Biochemist: The target is 1-deoxy-D-xylulose-5-phosphate synthase from Bacillota, possibly just one domain of it.

Target sequence: MSLRKAIACKGPVYIRMPRNAMEMPVNLEKRSFEIGKGENLLDTGDDVVILVTGTLSVDALKAGQRLAEKGYRVKVLNFTTVKPLDKKLIRNAYKNCRLMCTVEEHITTGGFGSSVLELLSDMTHHAPVHVLGIEAGSTQTGPYRELLDYYGLSADKLTETIETYIHNLA

Starting design, a 70-residue minibinder: SIMRLIPVLPAVIKSATDTINEIRRTKEESKTASGRQKELDRQDVARLQFLVGVYMEMIAELIGKIKAAS

In silico complex, binder last:
Amino acid sequence: MSLRKAIACKGPVYIRMPRNAMEMPVNLEKRSFEIGKGENLLDTGDDVVILVTGTLSVDALKAGQRLAEKGYRVKVLNFTTVKPLDKKLIRNAYKNCRLMCTVEEHITTGGFGSSVLELLSDMTHHAPVHVLGIEAGSTQTGPYRELLDYYGLSADKLTETIETYIHNLA
Amino acid sequence: SIMRLIPVLPAVIKSATDTINEIRRTKEESKTASGRQKELDRQDVARLQFLVGVYMEMIAELIGKIKAAS
């Protein structure tokens, strides 16, 4: 009883309940995507918009919740593909926001954030857009969760960084 | 403070509910899908089911924080 039930649940959901979901970087992107369509993970308002791609979706979602708990009006959007990009969703989220952040587990040069900046370049709205990812030339190695902290991409570090950006708007 | 937490809980519950509804819709539409589309639907359901689990953890955390602050 206990051994099989340690990793399996009853019904369609039970087998896929991850034992280490928050610590496992892999597979959300590969196993579960809809080409060209973004998805809304959390919406308490439009003031702070977080766009995330890749395995960081849960970290960004938790950062969004922590910011919302602090009283900020936050929207978290997930993108399983960056080509094609869900242009309408991103432009609609940007046009009334005070701040937008893109989050990616890749070198920021030529990445998800760059594509978003290009998309927004002709809009009349001028909220800052911050691109969060890995600096070019980085060679750090180690356990995945420690690497996320080192690069400032863990939920806690994202919360701190984004809140600093919010405070700088004043 | 509890005033900041109270508005967050309905938003997370809505996200969870929308995700559950998307799972149901995907499973229903997949009944008539074939080949590659059925496999993609299966993968999407698995992702969404995982995401529901994340929302349930967030809801439990929020409820605990609200109780501790009350």

How does it sit?

Structural biologist: Every structure and outcome here is computed, not measured. The binder lays two helices against the target. Its Arg4, Leu5, Val8, Leu62 and Lys65 gather around target Ala68, Glu69 and Lys70, on a helix. Binder Val54, Tyr55 and Met58 cover target Val58 and Leu61, while binder Ser15 and Tyr55 hydrogen-bond to the backbone of target Leu41, in a strand. Each round changes the best binder so far, called the parent.

Biochemist: The first round is Arg4Asn + Pro7Asn, in helix 1. Arg4 rests on target Lys70, and Pro7 has no lasting contact. Does this improve recognition?

Structural biologist: Yes, predicted recognition improves, and both changes stay. The binder shifts, and Asn4 lies against target Glu69, hydrogen-bonding to its backbone. Asn7 touches nothing consistently. Removing a positive charge beside a lysine may help, as may removing a helical proline.

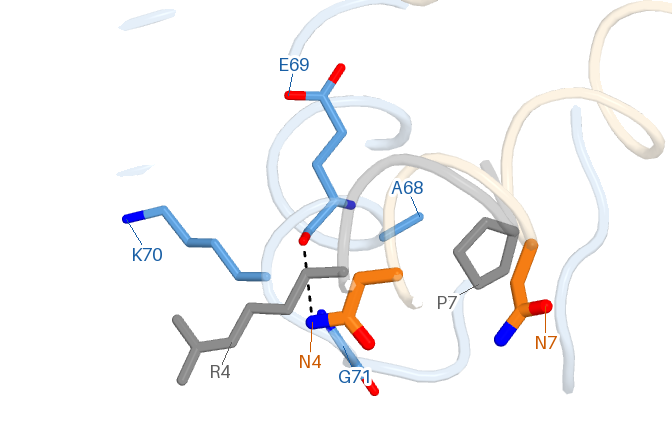
Arg4Asn + Pro7Asn near target Ala68, Glu69, Lys70 and Gly71, with old side chains gray, new ones orange and target residues blue. Here and below, any dashes link polar atoms that lie close in one sampled model; the text goes by what most predictions agree on, which may be fewer bonds.

Biochemist: A basic question: what does Thr26Ile do to affinity? Thr26, in helix 1, has no regular partner on the target.

Structural biologist: It raises predicted affinity and joins the parent. Ile26 has no partner either, but the pose moves: binder Phe50 trades target Val26 and Leu28 for Asn20, and binder Arg47 also leaves Leu28. These contacts don't explain the gain.

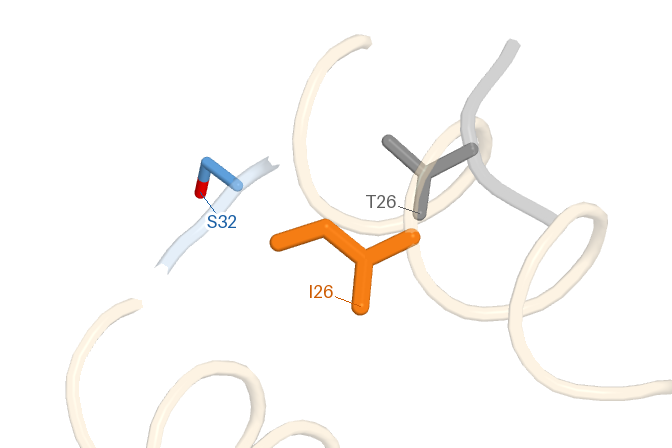
Thr26Ile, with target Ser32.

Biochemist: Tell me if Ala11Asp + Met58Asn compromises binding. Ala11 grazes target Leu42, Asp43 and Thr44; Met58 lies against target Leu61 and Gln65.

Structural biologist: Yes, predicted binding is severely compromised, and no reliable pose emerges. Asp11 could repel target Asp43, and the short, polar Asn58 would probably cover target Leu61 poorly.

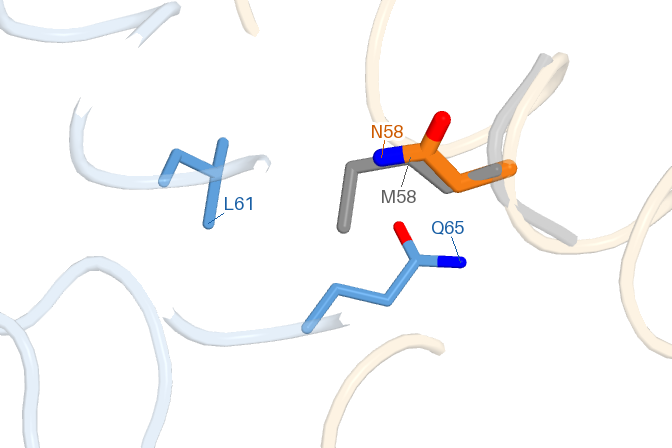
Met58Asn overlaid on the parent's pose, with target Leu61 and Gln65.

Biochemist: Evaluate Arg24Met + Gln43Arg against the parent. Arg24, in helix 1, is clear of the target, and Gln43, in helix 2, brushes target Pro25.

Structural biologist: It probably matches the parent, which stays. Neither new side chain engages the target. The binder shifts and its Phe50 leaves target Asn20, at no apparent cost.

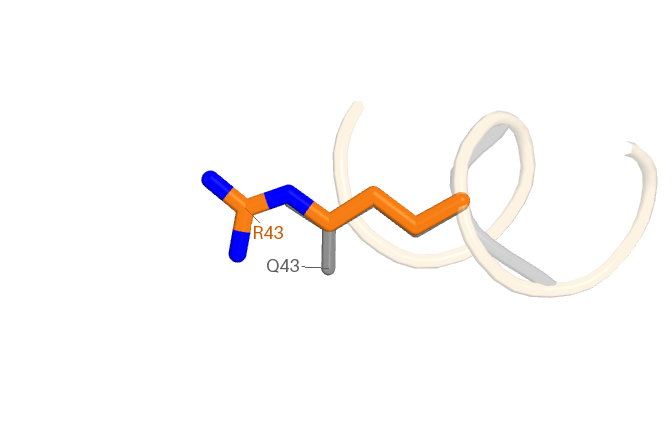
Gln43Arg, with the parent overlaid on the new pose and no target residue near enough to draw.

Biochemist: Does Arg24Met alone, at that noncontacting position, improve recognition?

Structural biologist: No; predicted recognition is essentially unaffected. The pose shifts and the contact with target Asn20 goes again. Met24 stays off the interface, which presumably explains why its charge matters little.

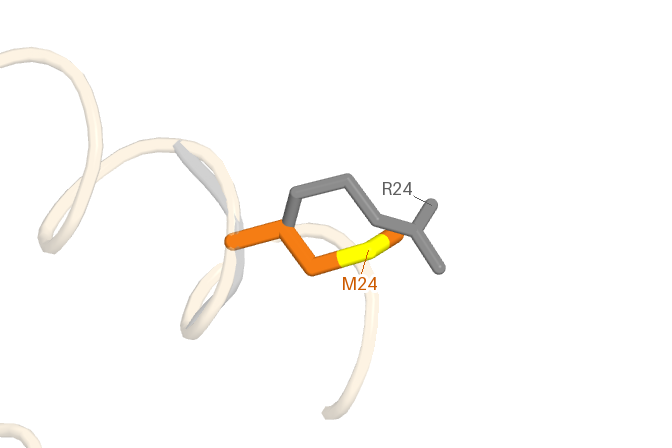
Arg24Met, with the parent overlaid on the new pose and no target residue in range.

Biochemist: What does Glu29Arg + Gln37Glu + Leu40Phe + Val54Glu do to affinity? Glu29 has no steady contact, Gln37 skims target Lys30, Leu40 meets target Arg31, and Val54 sits on target Val58.

Structural biologist: It sharply reduces predicted affinity, leaving no trustworthy pose. I suspect Glu54, because burying a carboxylate against valine is costly, but the other changes could contribute.

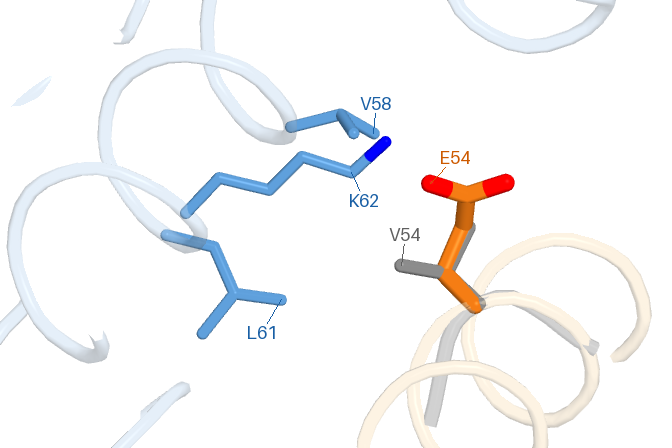
Val54Glu overlaid on the parent's pose, with target Val58, Leu61 and Lys62.

Biochemist: Tell me whether Phe50Lys compromises binding. That ring, in helix 2, leans on target Asn20.

Structural biologist: Yes, predicted binding suffers heavily. The binder docks differently, and Lys50 finds no stable partner. Other variants lose the Asn20 contact harmlessly, so that hardly explains it. Perhaps the ring supports the binder's own packing, or a positive charge is unwelcome here.

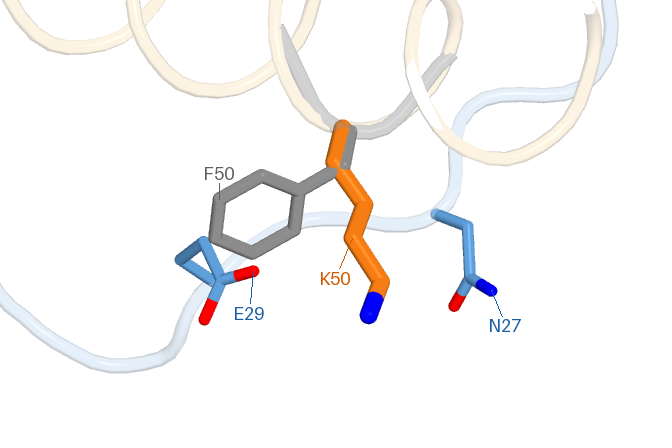
Phe50Lys, with the parent overlaid on the new pose, near target Asn27 and Glu29.

Biochemist: How does Gln43Arg alone compare with the parent, where Gln43 just reaches target Pro25?

Structural biologist: It probably performs about equally, and isn't kept. Arg43 makes no lasting contact, and binder Phe50 again leaves target Asn20. The position seems too peripheral to matter much.

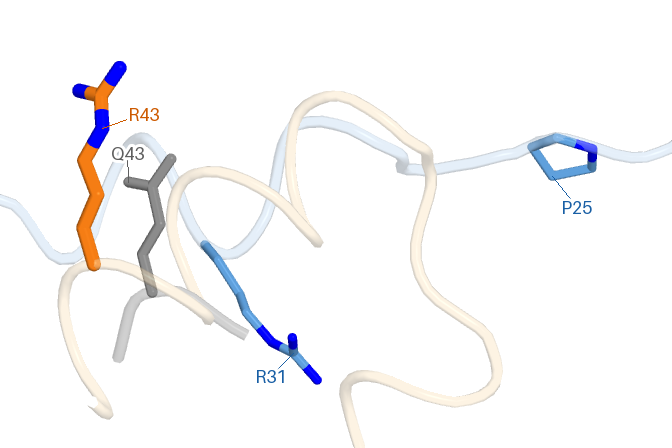
Gln43Arg, with target Pro25 and Arg31.

Biochemist: Does Glu61Pro + Lys65Asn improve recognition? In helix 2, Glu61 grazes target Gln65, and Lys65 forms a salt bridge with target Glu69.

Structural biologist: No, predicted recognition worsens greatly, with no dependable pose. Proline lacks the backbone NH a helix needs, and asparagine cannot form a salt bridge, so either could be responsible.

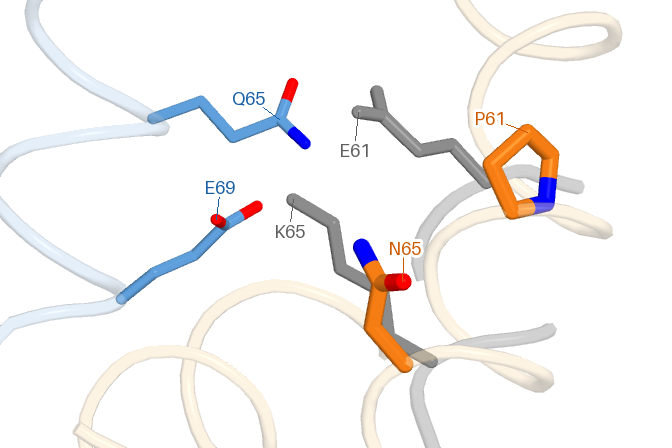
Glu61Pro + Lys65Asn overlaid on the parent's pose, with target Gln65 and Glu69.

Biochemist: What happens to affinity with Glu29Lys + Asp44Tyr + Arg47Val + Phe50Tyr? Glu29 is unengaged, Asp44 pairs with target Arg31, Arg47 pairs with target Glu39, and Phe50 touches target Asn20.

Structural biologist: Predicted affinity falls steeply, and the placement becomes uncertain. Removing the charges behind both salt bridges is a plausible cause, though no change is isolated.

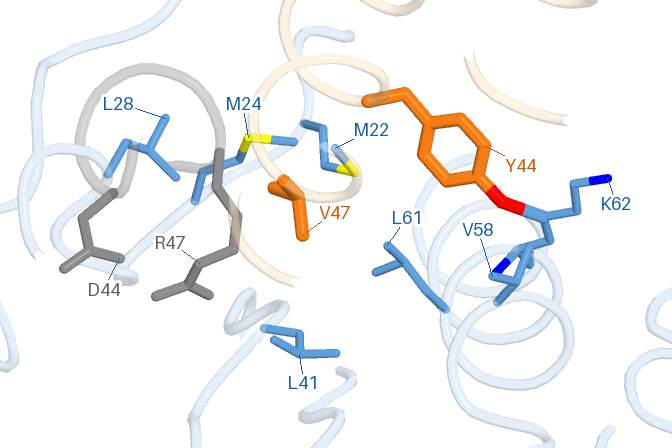
Arg47Val and Asp44Tyr, with target residues including Met22, Met24, Leu28, Leu41 and Val58.

Biochemist: Tell me if Val8Thr + Pro10Arg + Gln43Arg + Asp44Glu compromises binding. Val8 contacts target Ala68 and Glu69, Pro10 is free, Gln43 brushes target Pro25, and Asp44 bridges to target Arg31.

Structural biologist: It doesn't; it strengthens predicted binding, and all four changes enter the parent. Thr8 keeps valine's contacts, adds target Gln65, and hydrogen-bonds to the backbone of target Ala68 and Glu69. Neither new arginine engages, and Glu44 trades the salt bridge for contact with target Phe33. As the pose shifts, binder Gln37 meets target Arg31 and binder Lys65 settles against target Glu69, while Asn4 loses its hydrogen bond and Phe50 its contact. Threonine's hydroxyl on a valine-sized frame is an attractive explanation, but losing another helical proline could also help.

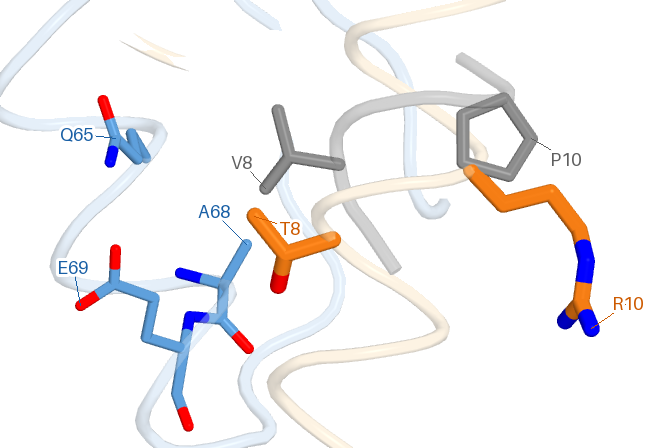
Val8Thr and Pro10Arg, with target Gln65, Ala68 and Glu69.

Biochemist: Evaluate Ile26Leu + Glu61Leu. Ile26 has no consistent contact, and Glu61 sits near the like charge of target Glu69.

Structural biologist: It probably underperforms the parent by a wide margin, and yields no credible pose. The contacts don't explain this, since removing a repulsion ought to help. Either residue may have a role in the binder's own structure.

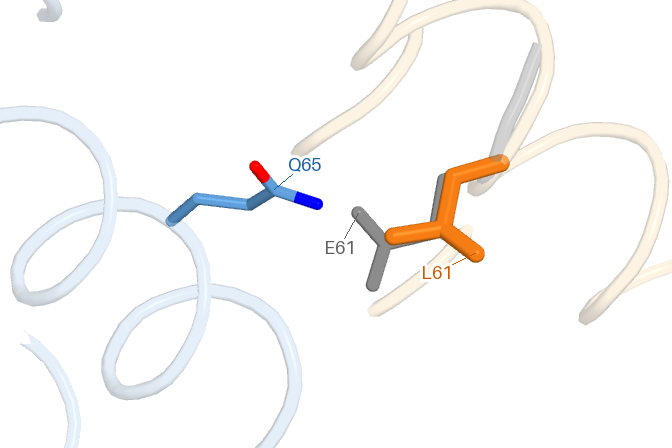
Glu61Leu overlaid on the parent's pose, with target Gln65.

Biochemist: Does Ser34His improve recognition? Ser34 lies in the loop between the helices, without a target partner.

Structural biologist: No; predicted recognition stays about level, so the parent stands. His34 also lacks a partner, suggesting this position contributes little.

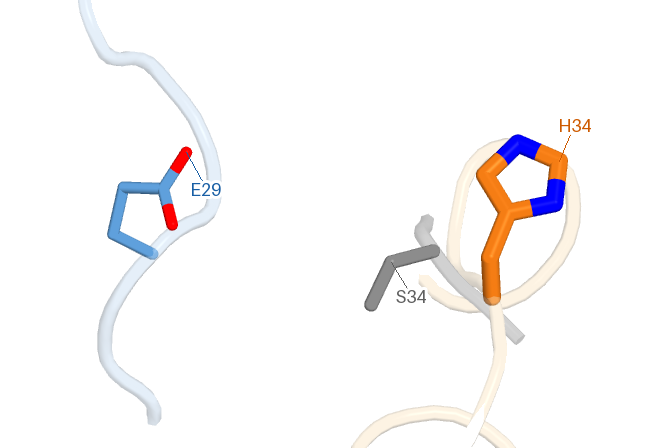
Ser34His, with target Glu29.

Biochemist: And what does Ser15Asp + Leu51Phe do to affinity? Ser15 hydrogen-bonds to the backbone of target Leu41; Leu51 lightly touches target Glu39, Leu41 and Leu61.

Structural biologist: It cuts predicted affinity drastically, and the binder adopts another pose. Asp15 loses the hydrogen bond and only skims target Asn40 through Asp43, while Phe51 presses on target Leu41 and Ser57. Aspartate may be a poor substitute for a hydroxyl beside this acidic strand, or the ring may crowd the interface.

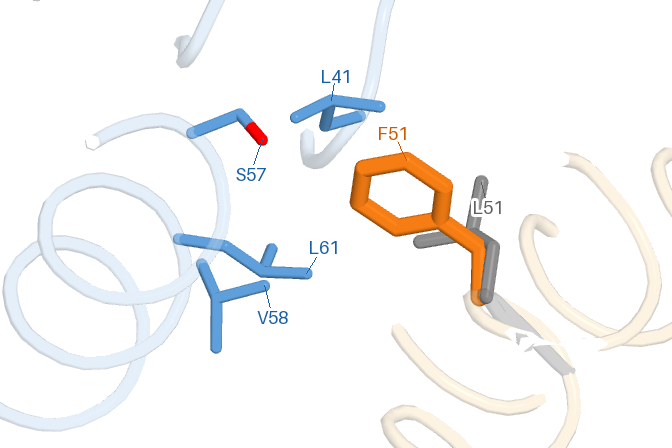
Leu51Phe, with the parent overlaid on the new pose, near target Leu41, Ser57, Val58 and Leu61.

Biochemist: Tell me whether Arg36Gln + Glu39Asp + Leu51Tyr + Tyr55Gln compromises binding. Binder Arg36 and Glu39 are unengaged, and Leu51 has those light contacts. Tyr55 bonds to the backbone of target Leu41 and covers target Leu61.

Structural biologist: Yes, predicted binding weakens. Gln36 and Asp39 remain unengaged. Tyr51 contacts target Leu41 and hydrogen-bonds to target Ser57 and Asn78, while Gln55 keeps the backbone bond but uncovers target Leu61. In the shifted pose, binder Arg47 bonds to target Thr80, but binder Glu44 nears target Glu39 and binder Gln37 leaves target Arg31. The new hydrogen bonds may not repay the lost packing and added repulsion.

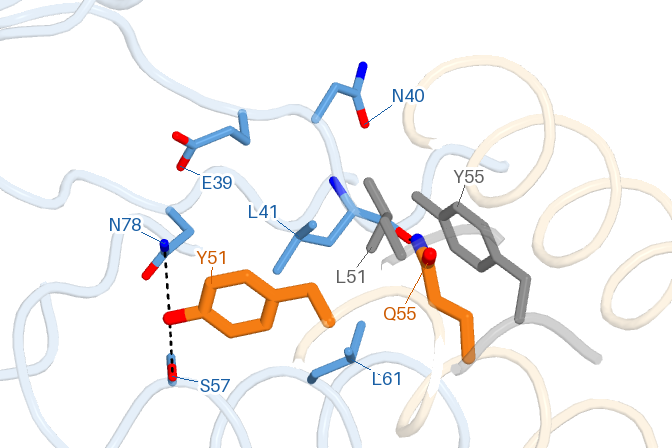
Leu51Tyr and Tyr55Gln, with target Glu39, Asn40, Leu41, Ser57, Leu61 and Asn78.

Biochemist: How does Leu48Ala + Leu51Arg + Val54Leu + Lys65Asn compare with the parent? Both leucines graze target Glu39, Val54 sits on target Val58, and Lys65 pairs with target Glu69.

Structural biologist: It probably underperforms the parent. The pose shifts, Ala48 loses touch, and Arg51 pairs with target Glu39 and lies against target Leu41. Leu54 still covers target Val58, but Asn65 scarcely reaches target Glu69. The new salt bridge may not offset the lost one, or position 51 may lack room.

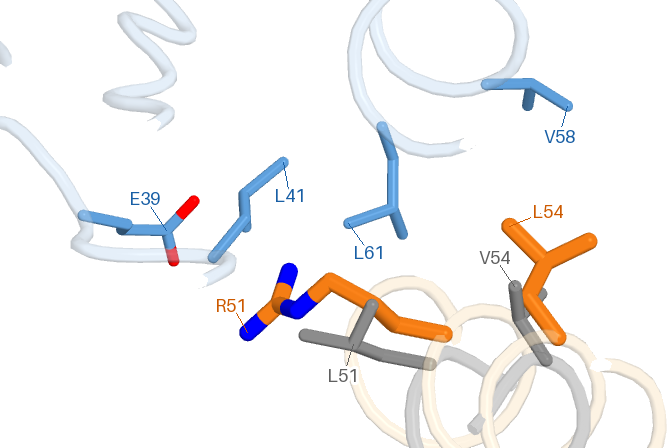
Leu51Arg and Val54Leu, with target Glu39, Leu41, Val58 and Leu61.

Biochemist: Which design is best overall?

Structural biologist: The one carrying Arg4Asn + Pro7Asn + Val8Thr + Pro10Arg + Thr26Ile + Gln43Arg + Asp44Glu. It is predicted to bind far better than the start, with a confidently modelled interface.

Its sequence: SIMNLINTLRAVIKSATDTINEIRRIKEESKTASGRQKELDRREVARLQFLVGVYMEMIAELIGKIKAAS

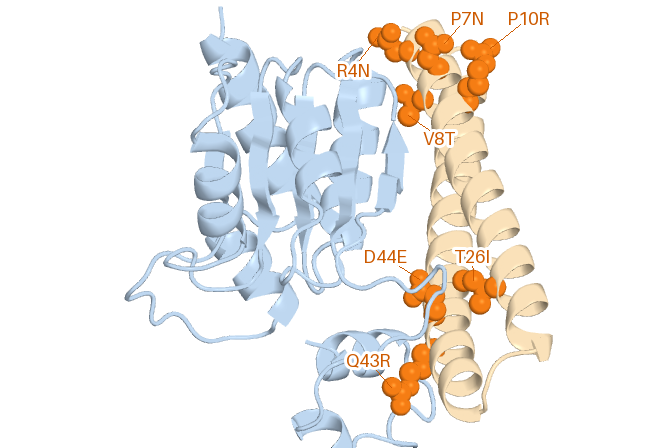
The final complex, with the target pale blue, the binder pale orange and side chains that differ from the start as orange spheres.

Biochemist: So what does this target want?

Structural biologist: The predictions favor a nonpolar center, with binder Val54, Tyr55 and Met58 over target Val58 and Leu61, and hydroxyls at binder positions 15 and 55 bonding to the backbone of target Leu41. Around target Ala68 and Glu69, they favor compact polar Asn4 and Thr8, nonpolar Leu5 and Leu62, and positive Lys65. At the other end, binder Arg47 pairs with target Glu39, binder Glu29 and Asp41 pair with target Arg31, and binder Glu44 rests on target Phe33.

They also favor keeping binder Phe50, Ile26 and Glu61, although contacts don't show why, while positions 24, 34 and 43 tolerate the changes tried. Lysine at 50 is the clearest thing to avoid. The other warnings come from combined changes and are less certain: helical prolines, acids at 11, 15 or 54, larger side chains at 51, shorter polar ones at 55 or 58, and losing the positive charge at 47 or 65.